User: The target is a DUF6876 domain-containing protein: MTPAEKADHLTKELRRFTGTVTWFRHILFPKYLYTEGVRFLAEEAEAYWLIEMIFAFQTKPVIRNAGYFQAWDLIVHDNKTATLTCENGNCDLVFTHHLTFTDFPLPKVKMFFIHDTLLLTSEY

The starting antibody Fv, numbered sequentially along each chain, is: VH: QVQLVQSGAEVKKPGSSVKVSCKASGGSLEASVISWVRQAPGQGLEWMGGIMTILDKTNYAQKFQGRVTITADESTSTAYMELSSLRSEDTAVYYCARAETFSTPDSPQDHLALAIWGQGTTVTVSS VL: QSALTQPASVSASPGQSITISCTGTSSDMGDDSSVSWYQQHPGKAPKLLIFDNRYRPSGVSHRFSGSKSGNTASLTISGLQAEDEADYYCSSLLGGFTFVFGTGTKVTVL

In silico complex, binder last:
């Protein structure tokens, strides 16, 4: 499967996650949960690092002060760098993190972190 | 595929220090959990410590507390283990290993195991 | 932390099955522990065989199976083959990302 075919396949499969019946817990961050759609993304895109990064950033004061609703947006650039941003519930940009390298297969992905639970926007 | 490539063999005198590097190739160490494990000649594997790179958080085995320092440089995708006050019994092969997160089909709890290992670095401590 | 206890060696003929035990304290090996198993051929880095007590990562032969009961984990190698001659280590994940290894078992194929 070519990189473009993998990206198209993943984009199509992610749209099928419109809710969740099971919540998952990461051993390193037991306070937080994530959904079936987020687990699928982590497995198929080899992107547990993204989940782990978002959960780790919850220790930062600027993130803790963002409130119960956060919008996380990953933008992958053509040079294999990326930018991960967090907006609060008022659409204020509160955090930006630059990744010097990623092989993440999609040009972008957006997730919500709501009440200590990470979910795909399609699952909201 | 991430590969871990370690620095070359070292010969050290007692009382000195050694710093072993572990570089990620084909990936990065950002948001990684890296362990250091050693193996003396003819002996078993011994966990020395590890680092969660995103938080710069370290855990050390009690035996090595005070002598081992584990660090990471995310800009170069390299982790380091430094062992000080070397003794002859520190002669060993030193491995770095990256923990991977594994899902399980019958549990909502994800787990860690040491899935990716460097090739090992031989450190010989002799007078 | 003391190492987990394994037998020093186990031997059997090709085609037979062997079981390697791994025992620790309740703090190291209790009901919520996650045990992994590693194979190491001479001069090589360890290779992950089993995670979370009984699951095989992709590419590991179905001849390897794991189980855990009480404070004892077990690795079973069925249909023993010459290439299975190696050292085997258990490891328990202690809170967070701290690991403890077993003493190791040398498997000899007769």

Expert: All structures and outcomes here come from computational predictions of the binding interface, not from measurements.

User: What does heavy-chain S107Y do in the first trial?

Expert: S107, in CDR-H3, only grazes target F24 and R39. The replacement is predicted to impair binding, so the starting design remains the reference, the best design so far. Tyrosine merely brushes R39, and heavy-chain Q109 loses its hydrogen bond to the backbone of target R25. The ring may disturb the loop while adding little contact.

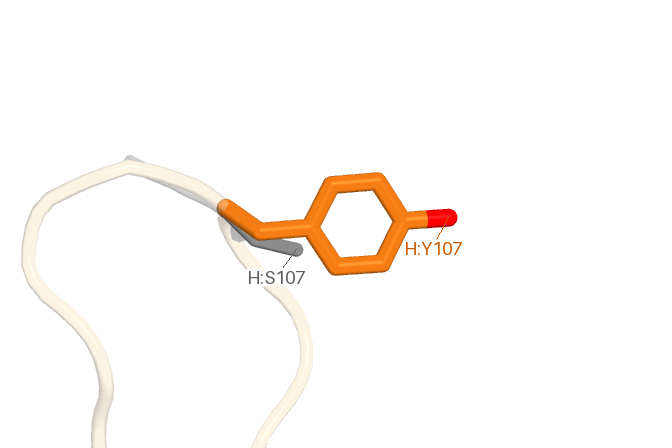
Heavy-chain S107Y is shown with the old side chain gray and the new one orange; target residues, blue in close-ups, are too distant to appear. These views use one predicted model apiece and draw its polar contacts as dashes; the text counts only contacts that most of the models share.

User: What about heavy-chain P108I, next door?

Expert: P108 rests against target F24 and forms a backbone-to-backbone hydrogen bond with R25. Predicted binding is essentially unchanged, and the reference stays. Isoleucine keeps both interactions, suggesting that neither requires the proline ring.

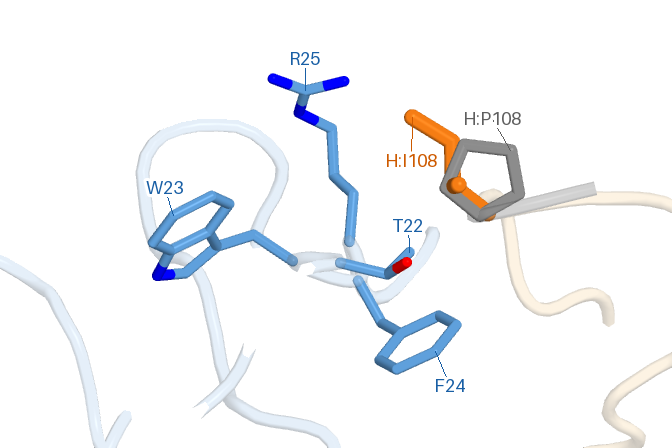
Heavy-chain P108I is shown with target T22, W23, F24 and R25.

User: How does heavy-chain E30P fare?

Expert: E30, in CDR-H1, lies against target M53 and hydrogen-bonds to H97. The replacement is expected to make little difference and is not kept. Proline gives up both contacts and only skims target W49. Heavy-chain M52 gains contact with target F29, while heavy-chain D110 loses its hydrogen bond to target Y48. The glutamate's contacts appear dispensable.

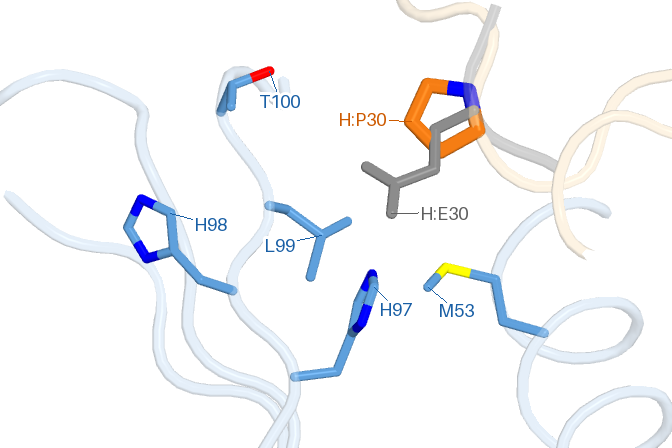
Heavy-chain E30P is shown with target M53 and H97 through T100.

User: And heavy-chain S107P?

Expert: The serine has only light contact with target F24 and R39. Proline here is expected to hurt, so S107 stays. It makes no lasting target contact, and despite added packing elsewhere in the loop, heavy-chain T101 and S103 lose their respective hydrogen bonds to target H26 and E43. Since tyrosine also fares poorly, the loop may need a small, flexible residue here.

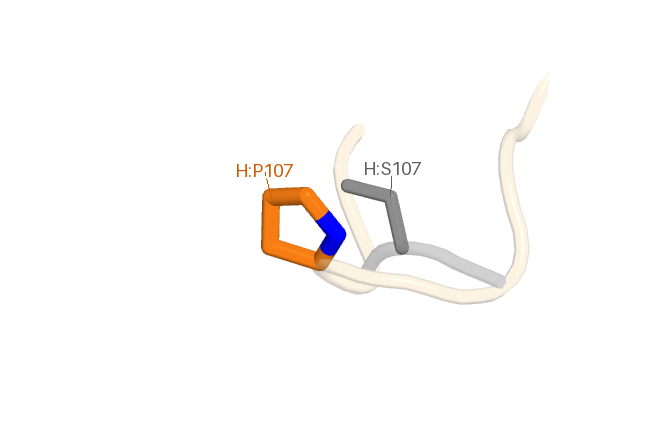
Heavy-chain S107P is shown with no target residue near enough to draw.

User: What happens with heavy-chain T104Y?

Expert: T104, in CDR-H3, just brushes target R39. This trial is predicted to impair binding and is set aside. The tyrosine's backbone hydrogen-bonds to R39, and other contacts appear, but heavy-chain T101 and P108 stop packing against target H26 and F24, respectively. Heavy-chain Q109 also loses its bond to target R25. Accommodating the ring probably shifts the loop.

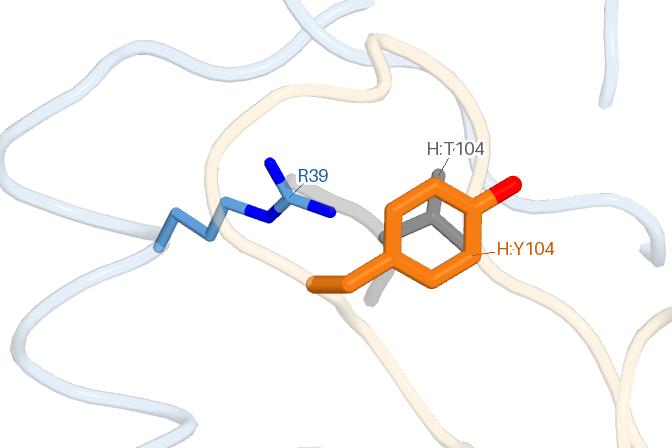
Heavy-chain T104Y is shown with target R39.

User: What if heavy-chain E100K and P108R come together?

Expert: In CDR-H3, E100 has no stable target contact, while P108 touches target F24 and bonds to the R25 backbone. The pair is predicted to improve binding and becomes the reference. K100 also lacks a stable contact; R108 packs against target T22 and keeps the backbone bond. Heavy-chain D110 gains a backbone bond with target I27 and heavy-chain M52 reaches target F29, though heavy-chain Q109 loses its bond to R25. The loop may sit better, but neither replacement can be credited alone.

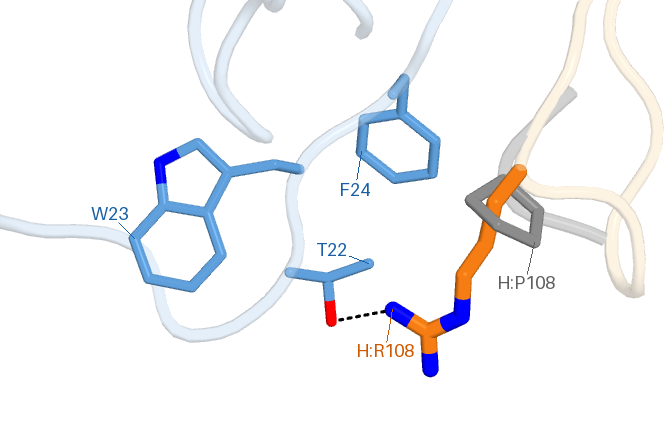
Heavy-chain P108R is shown with target T22, W23 and F24.

User: How about heavy-chain R108L with light-chain F97L?

Expert: R108 contacts target T22 and the R25 backbone, and F97, in CDR-L3, leans on target L28. Predicted binding holds level, so the reference stands. L108 keeps the backbone bond and packs against target F24, whereas L97 scarcely reaches L28. With other contacts both gained and lost, the effects could be small or could cancel.

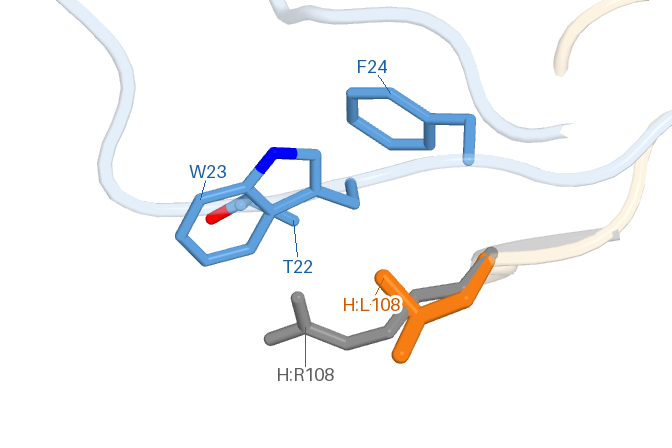
Heavy-chain R108L is shown with target T22, W23 and F24.

User: What does heavy-chain Q109E do?

Expert: In the reference, this CDR-H3 glutamine lies against target I27. The replacement is expected to help and is carried forward. Glutamate packs against both target R25 and I27, and heavy-chain H111 also meets I27. A negative charge on a side chain of the same length plausibly suits the positive R25, although no salt bridge appears in this model.

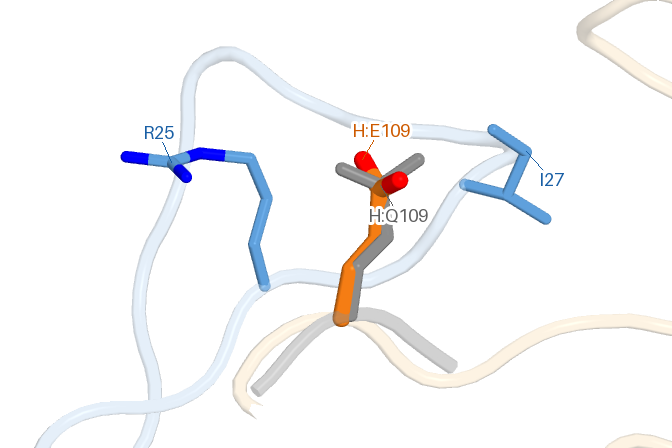
Heavy-chain Q109E is shown with target R25 and I27.

User: And heavy-chain D110R?

Expert: D110, in CDR-H3, forms a salt bridge with target R39, hydrogen-bonds to Y34 and Y48, packs against Y48, and pairs its backbone with R25 and I27. Arginine is predicted to impair binding severely and is dropped. The backbone bonds survive, and it packs against target H26, Y34 and Y48, but the salt bridge and side-chain hydrogen bonds vanish. Heavy-chain S103 and S107 also lose contacts with R39, which probably repels the new positive charge.

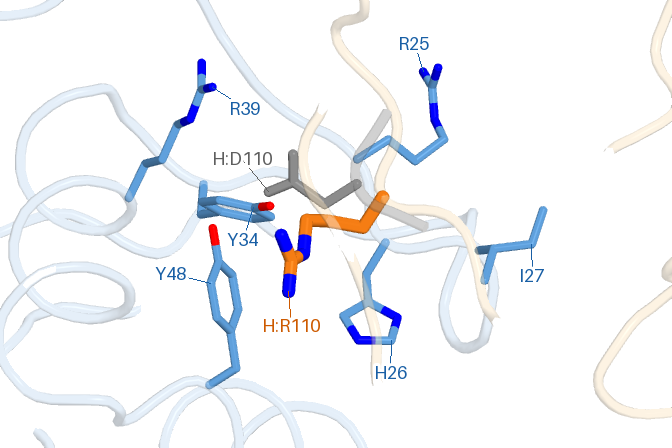
Heavy-chain D110R is shown with target R25, H26, I27, Y34, R39 and Y48.

User: What about heavy-chain D110G?

Expert: This replaces the same aspartate, whose side chain engages target Y34, R39 and Y48. It is expected to hurt greatly, so D110 stays. Glycine retains only the backbone bonds to target R25 and I27. Because it adds neither bulk nor positive charge, losing the carboxylate's interactions is the likely problem common to both replacements.

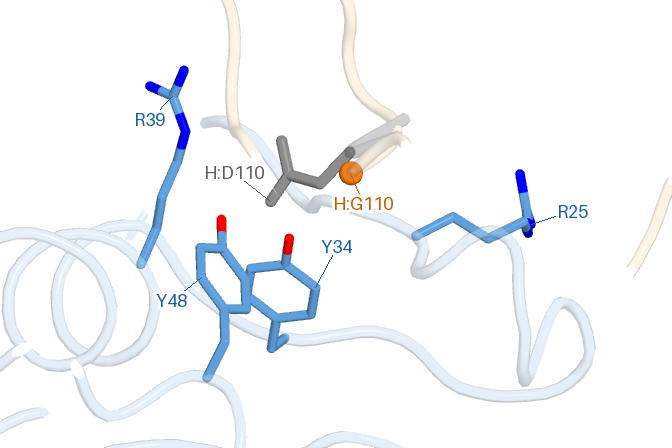
Heavy-chain D110G is shown with target R25, Y34, R39 and Y48.

User: How does heavy-chain E109D compare with the reference?

Expert: E109 lies along target R25 and I27. Shortening it is predicted to impair binding, and glutamate is retained. Aspartate makes a salt bridge with R25 but loses the packing against both residues, and heavy-chain H111 leaves I27. Charge alone seems insufficient; reach probably matters too.

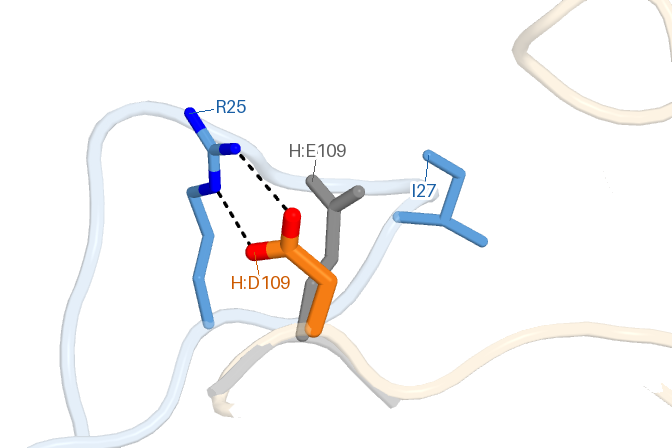
Heavy-chain E109D is shown with target R25 and I27.

User: What comes of heavy-chain A31I?

Expert: A31, in CDR-H1, sits against W49 and M53 on a target helix. No appreciable change in binding is expected, and alanine stays. Isoleucine keeps those contacts and adds target E52, so touching more of the target brings no evident benefit here.

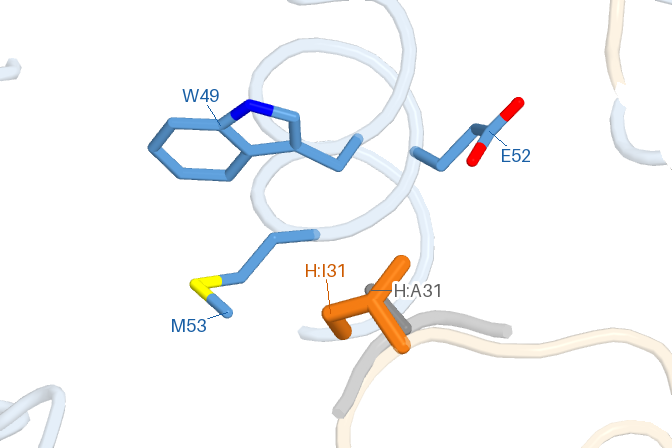
Heavy-chain A31I is shown with target W49, E52 and M53.

User: And heavy-chain V33I together with heavy-chain S103T?

Expert: V33, in CDR-H1, grazes target L28; S103, in CDR-H3, contacts target R39 and hydrogen-bonds to E43. The pair leaves predicted binding about the same and is not adopted. I33 packs against L28, while T103 rests on R39 and E43 and bonds to target Y48 instead. Heavy-chain E30 moves from target M53 and H97 to L99 and T100. This looks like an even exchange of contacts.

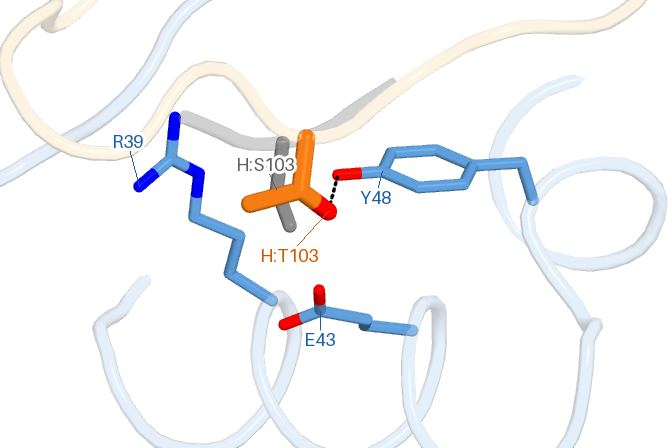
Heavy-chain S103T is shown with target R39, E43 and Y48.

User: What about heavy-chain L55V with light-chain F97Y?

Expert: L55, in CDR-H2, touches target A56, and F97 touches target L28. Together the replacements are expected to hurt, so neither is kept. Both new residues retain those partners, so the contacts do not explain the result or show which replacement is responsible.

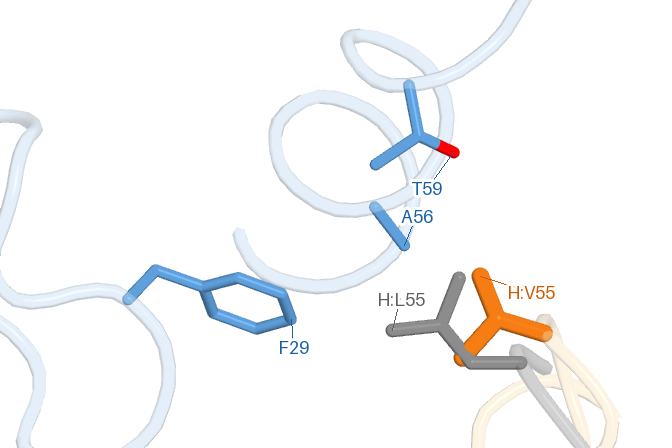
Heavy-chain L55V is shown with target F29, A56 and T59.

User: How does heavy-chain A31V fare?

Expert: The alanine rests on target W49 and M53. Valine is predicted to improve binding and joins the reference. It touches the same residues, while heavy-chain E109 gains a salt bridge with target R25. Valine may fill this hydrophobic spot more snugly than alanine, with isoleucine's extra length cancelling that advantage.

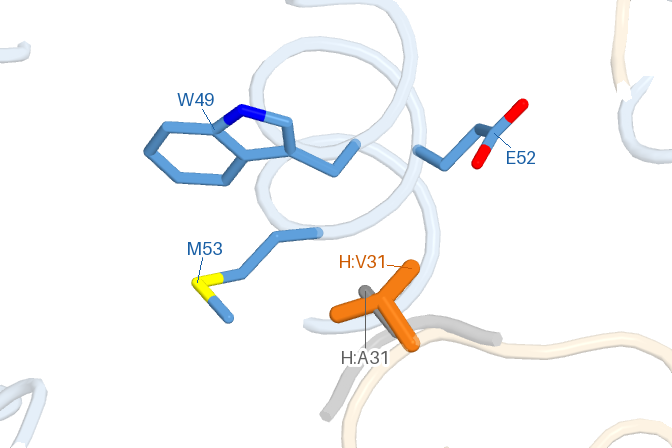
Heavy-chain A31V is shown with target W49, E52 and M53.

User: What does light-chain G96S do?

Expert: G96, in CDR-L3, lightly brushes target I27 and L28. The predicted effect on binding is neutral, and glycine stays. Serine packs against L28, but heavy-chain E109 loses its salt bridge with target R25, perhaps offsetting the gain.

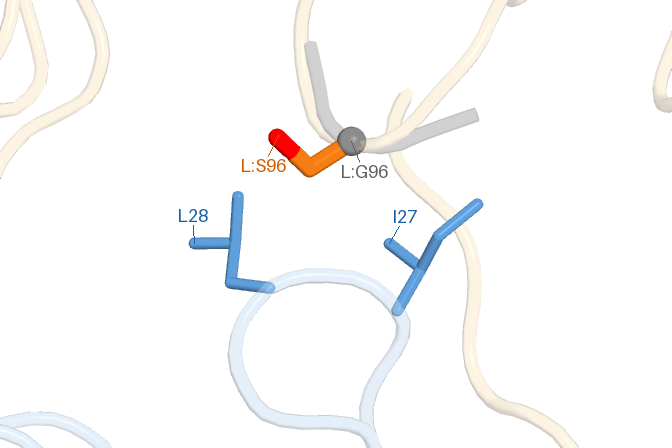
Light-chain G96S is shown with target I27 and L28.

User: And heavy-chain T101H?

Expert: T101, in CDR-H3, hydrogen-bonds to target H26 and E52 and packs against H26 and Y48. Histidine is expected to hurt badly, leaving the reference unchanged. It keeps the packing but loses the hydrogen bonds. Despite gains elsewhere, heavy-chain E109 disengages from target R25, and heavy-chain D110 loses its backbone bond with target I27. The ring probably cannot reproduce the small hydroxyl's geometry and displaces the loop.

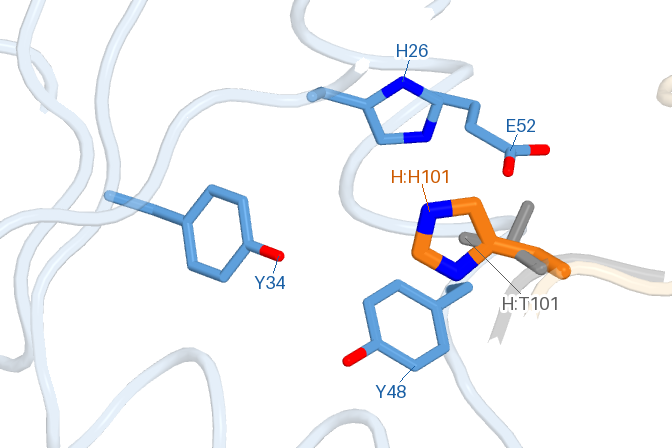
Heavy-chain T101H is shown with target H26, Y34, Y48 and E52.

User: Which design is best overall?

Expert: The design carrying heavy-chain A31V, E100K, P108R and Q109E, with the light chain unchanged. Together these are predicted to improve binding greatly over the start, and the interface is modelled with confidence.

Its sequence is: VH: QVQLVQSGAEVKKPGSSVKVSCKASGGSLEVSVISWVRQAPGQGLEWMGGIMTILDKTNYAQKFQGRVTITADESTSTAYMELSSLRSEDTAVYYCARAKTFSTPDSREDHLALAIWGQGTTVTVSS VL: QSALTQPASVSASPGQSITISCTGTSSDMGDDSSVSWYQQHPGKAPKLLIFDNRYRPSGVSHRFSGSKSGNTASLTISGLQAEDEADYYCSSLLGGFTFVFGTGTKVTVL

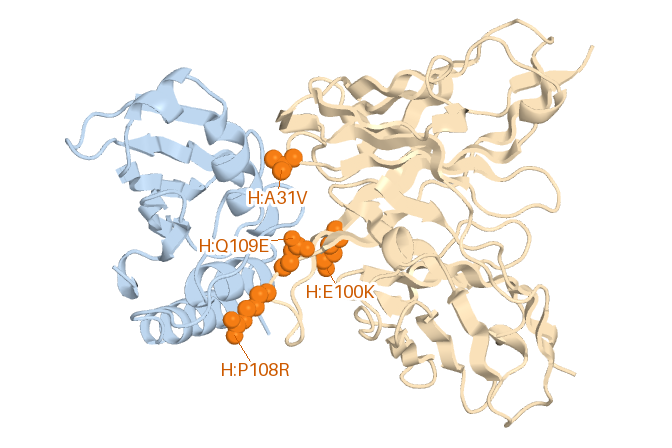
The whole final complex is shown with the target pale blue, the binder pale orange, and side chains that differ from the start as orange spheres.

User: What does this target want from a binder?

Expert: The predictions favor a CDR-H3 that pairs its backbone with target R25 and I27 and places compact polar side chains precisely. The clearest preferences are aspartate at heavy-chain 110, facing target Y34, R39 and Y48, and threonine at heavy-chain 101, bonding to target H26 and E52. Heavy-chain 109 does best as glutamate, which combines charge and reach. Heavy-chain K100 and R108 are supported only as a pair.

Around this polar center, the models favor hydrophobic packing: a medium-sized valine at heavy-chain 31 against target W49 and M53, with heavy-chain I54 and L55 on target A56, and heavy-chain M52, heavy-chain L112 and light-chain F97 around target L28.

On the heavy chain, the predictions argue against removing or reversing the charge at 110, shortening 109, introducing bulky rings at 101, 104 or 107, and placing proline at 107. They also disfavor combining heavy-chain L55V with light-chain F97Y. Extra packing is not expected to make up for losing the central polar bonds.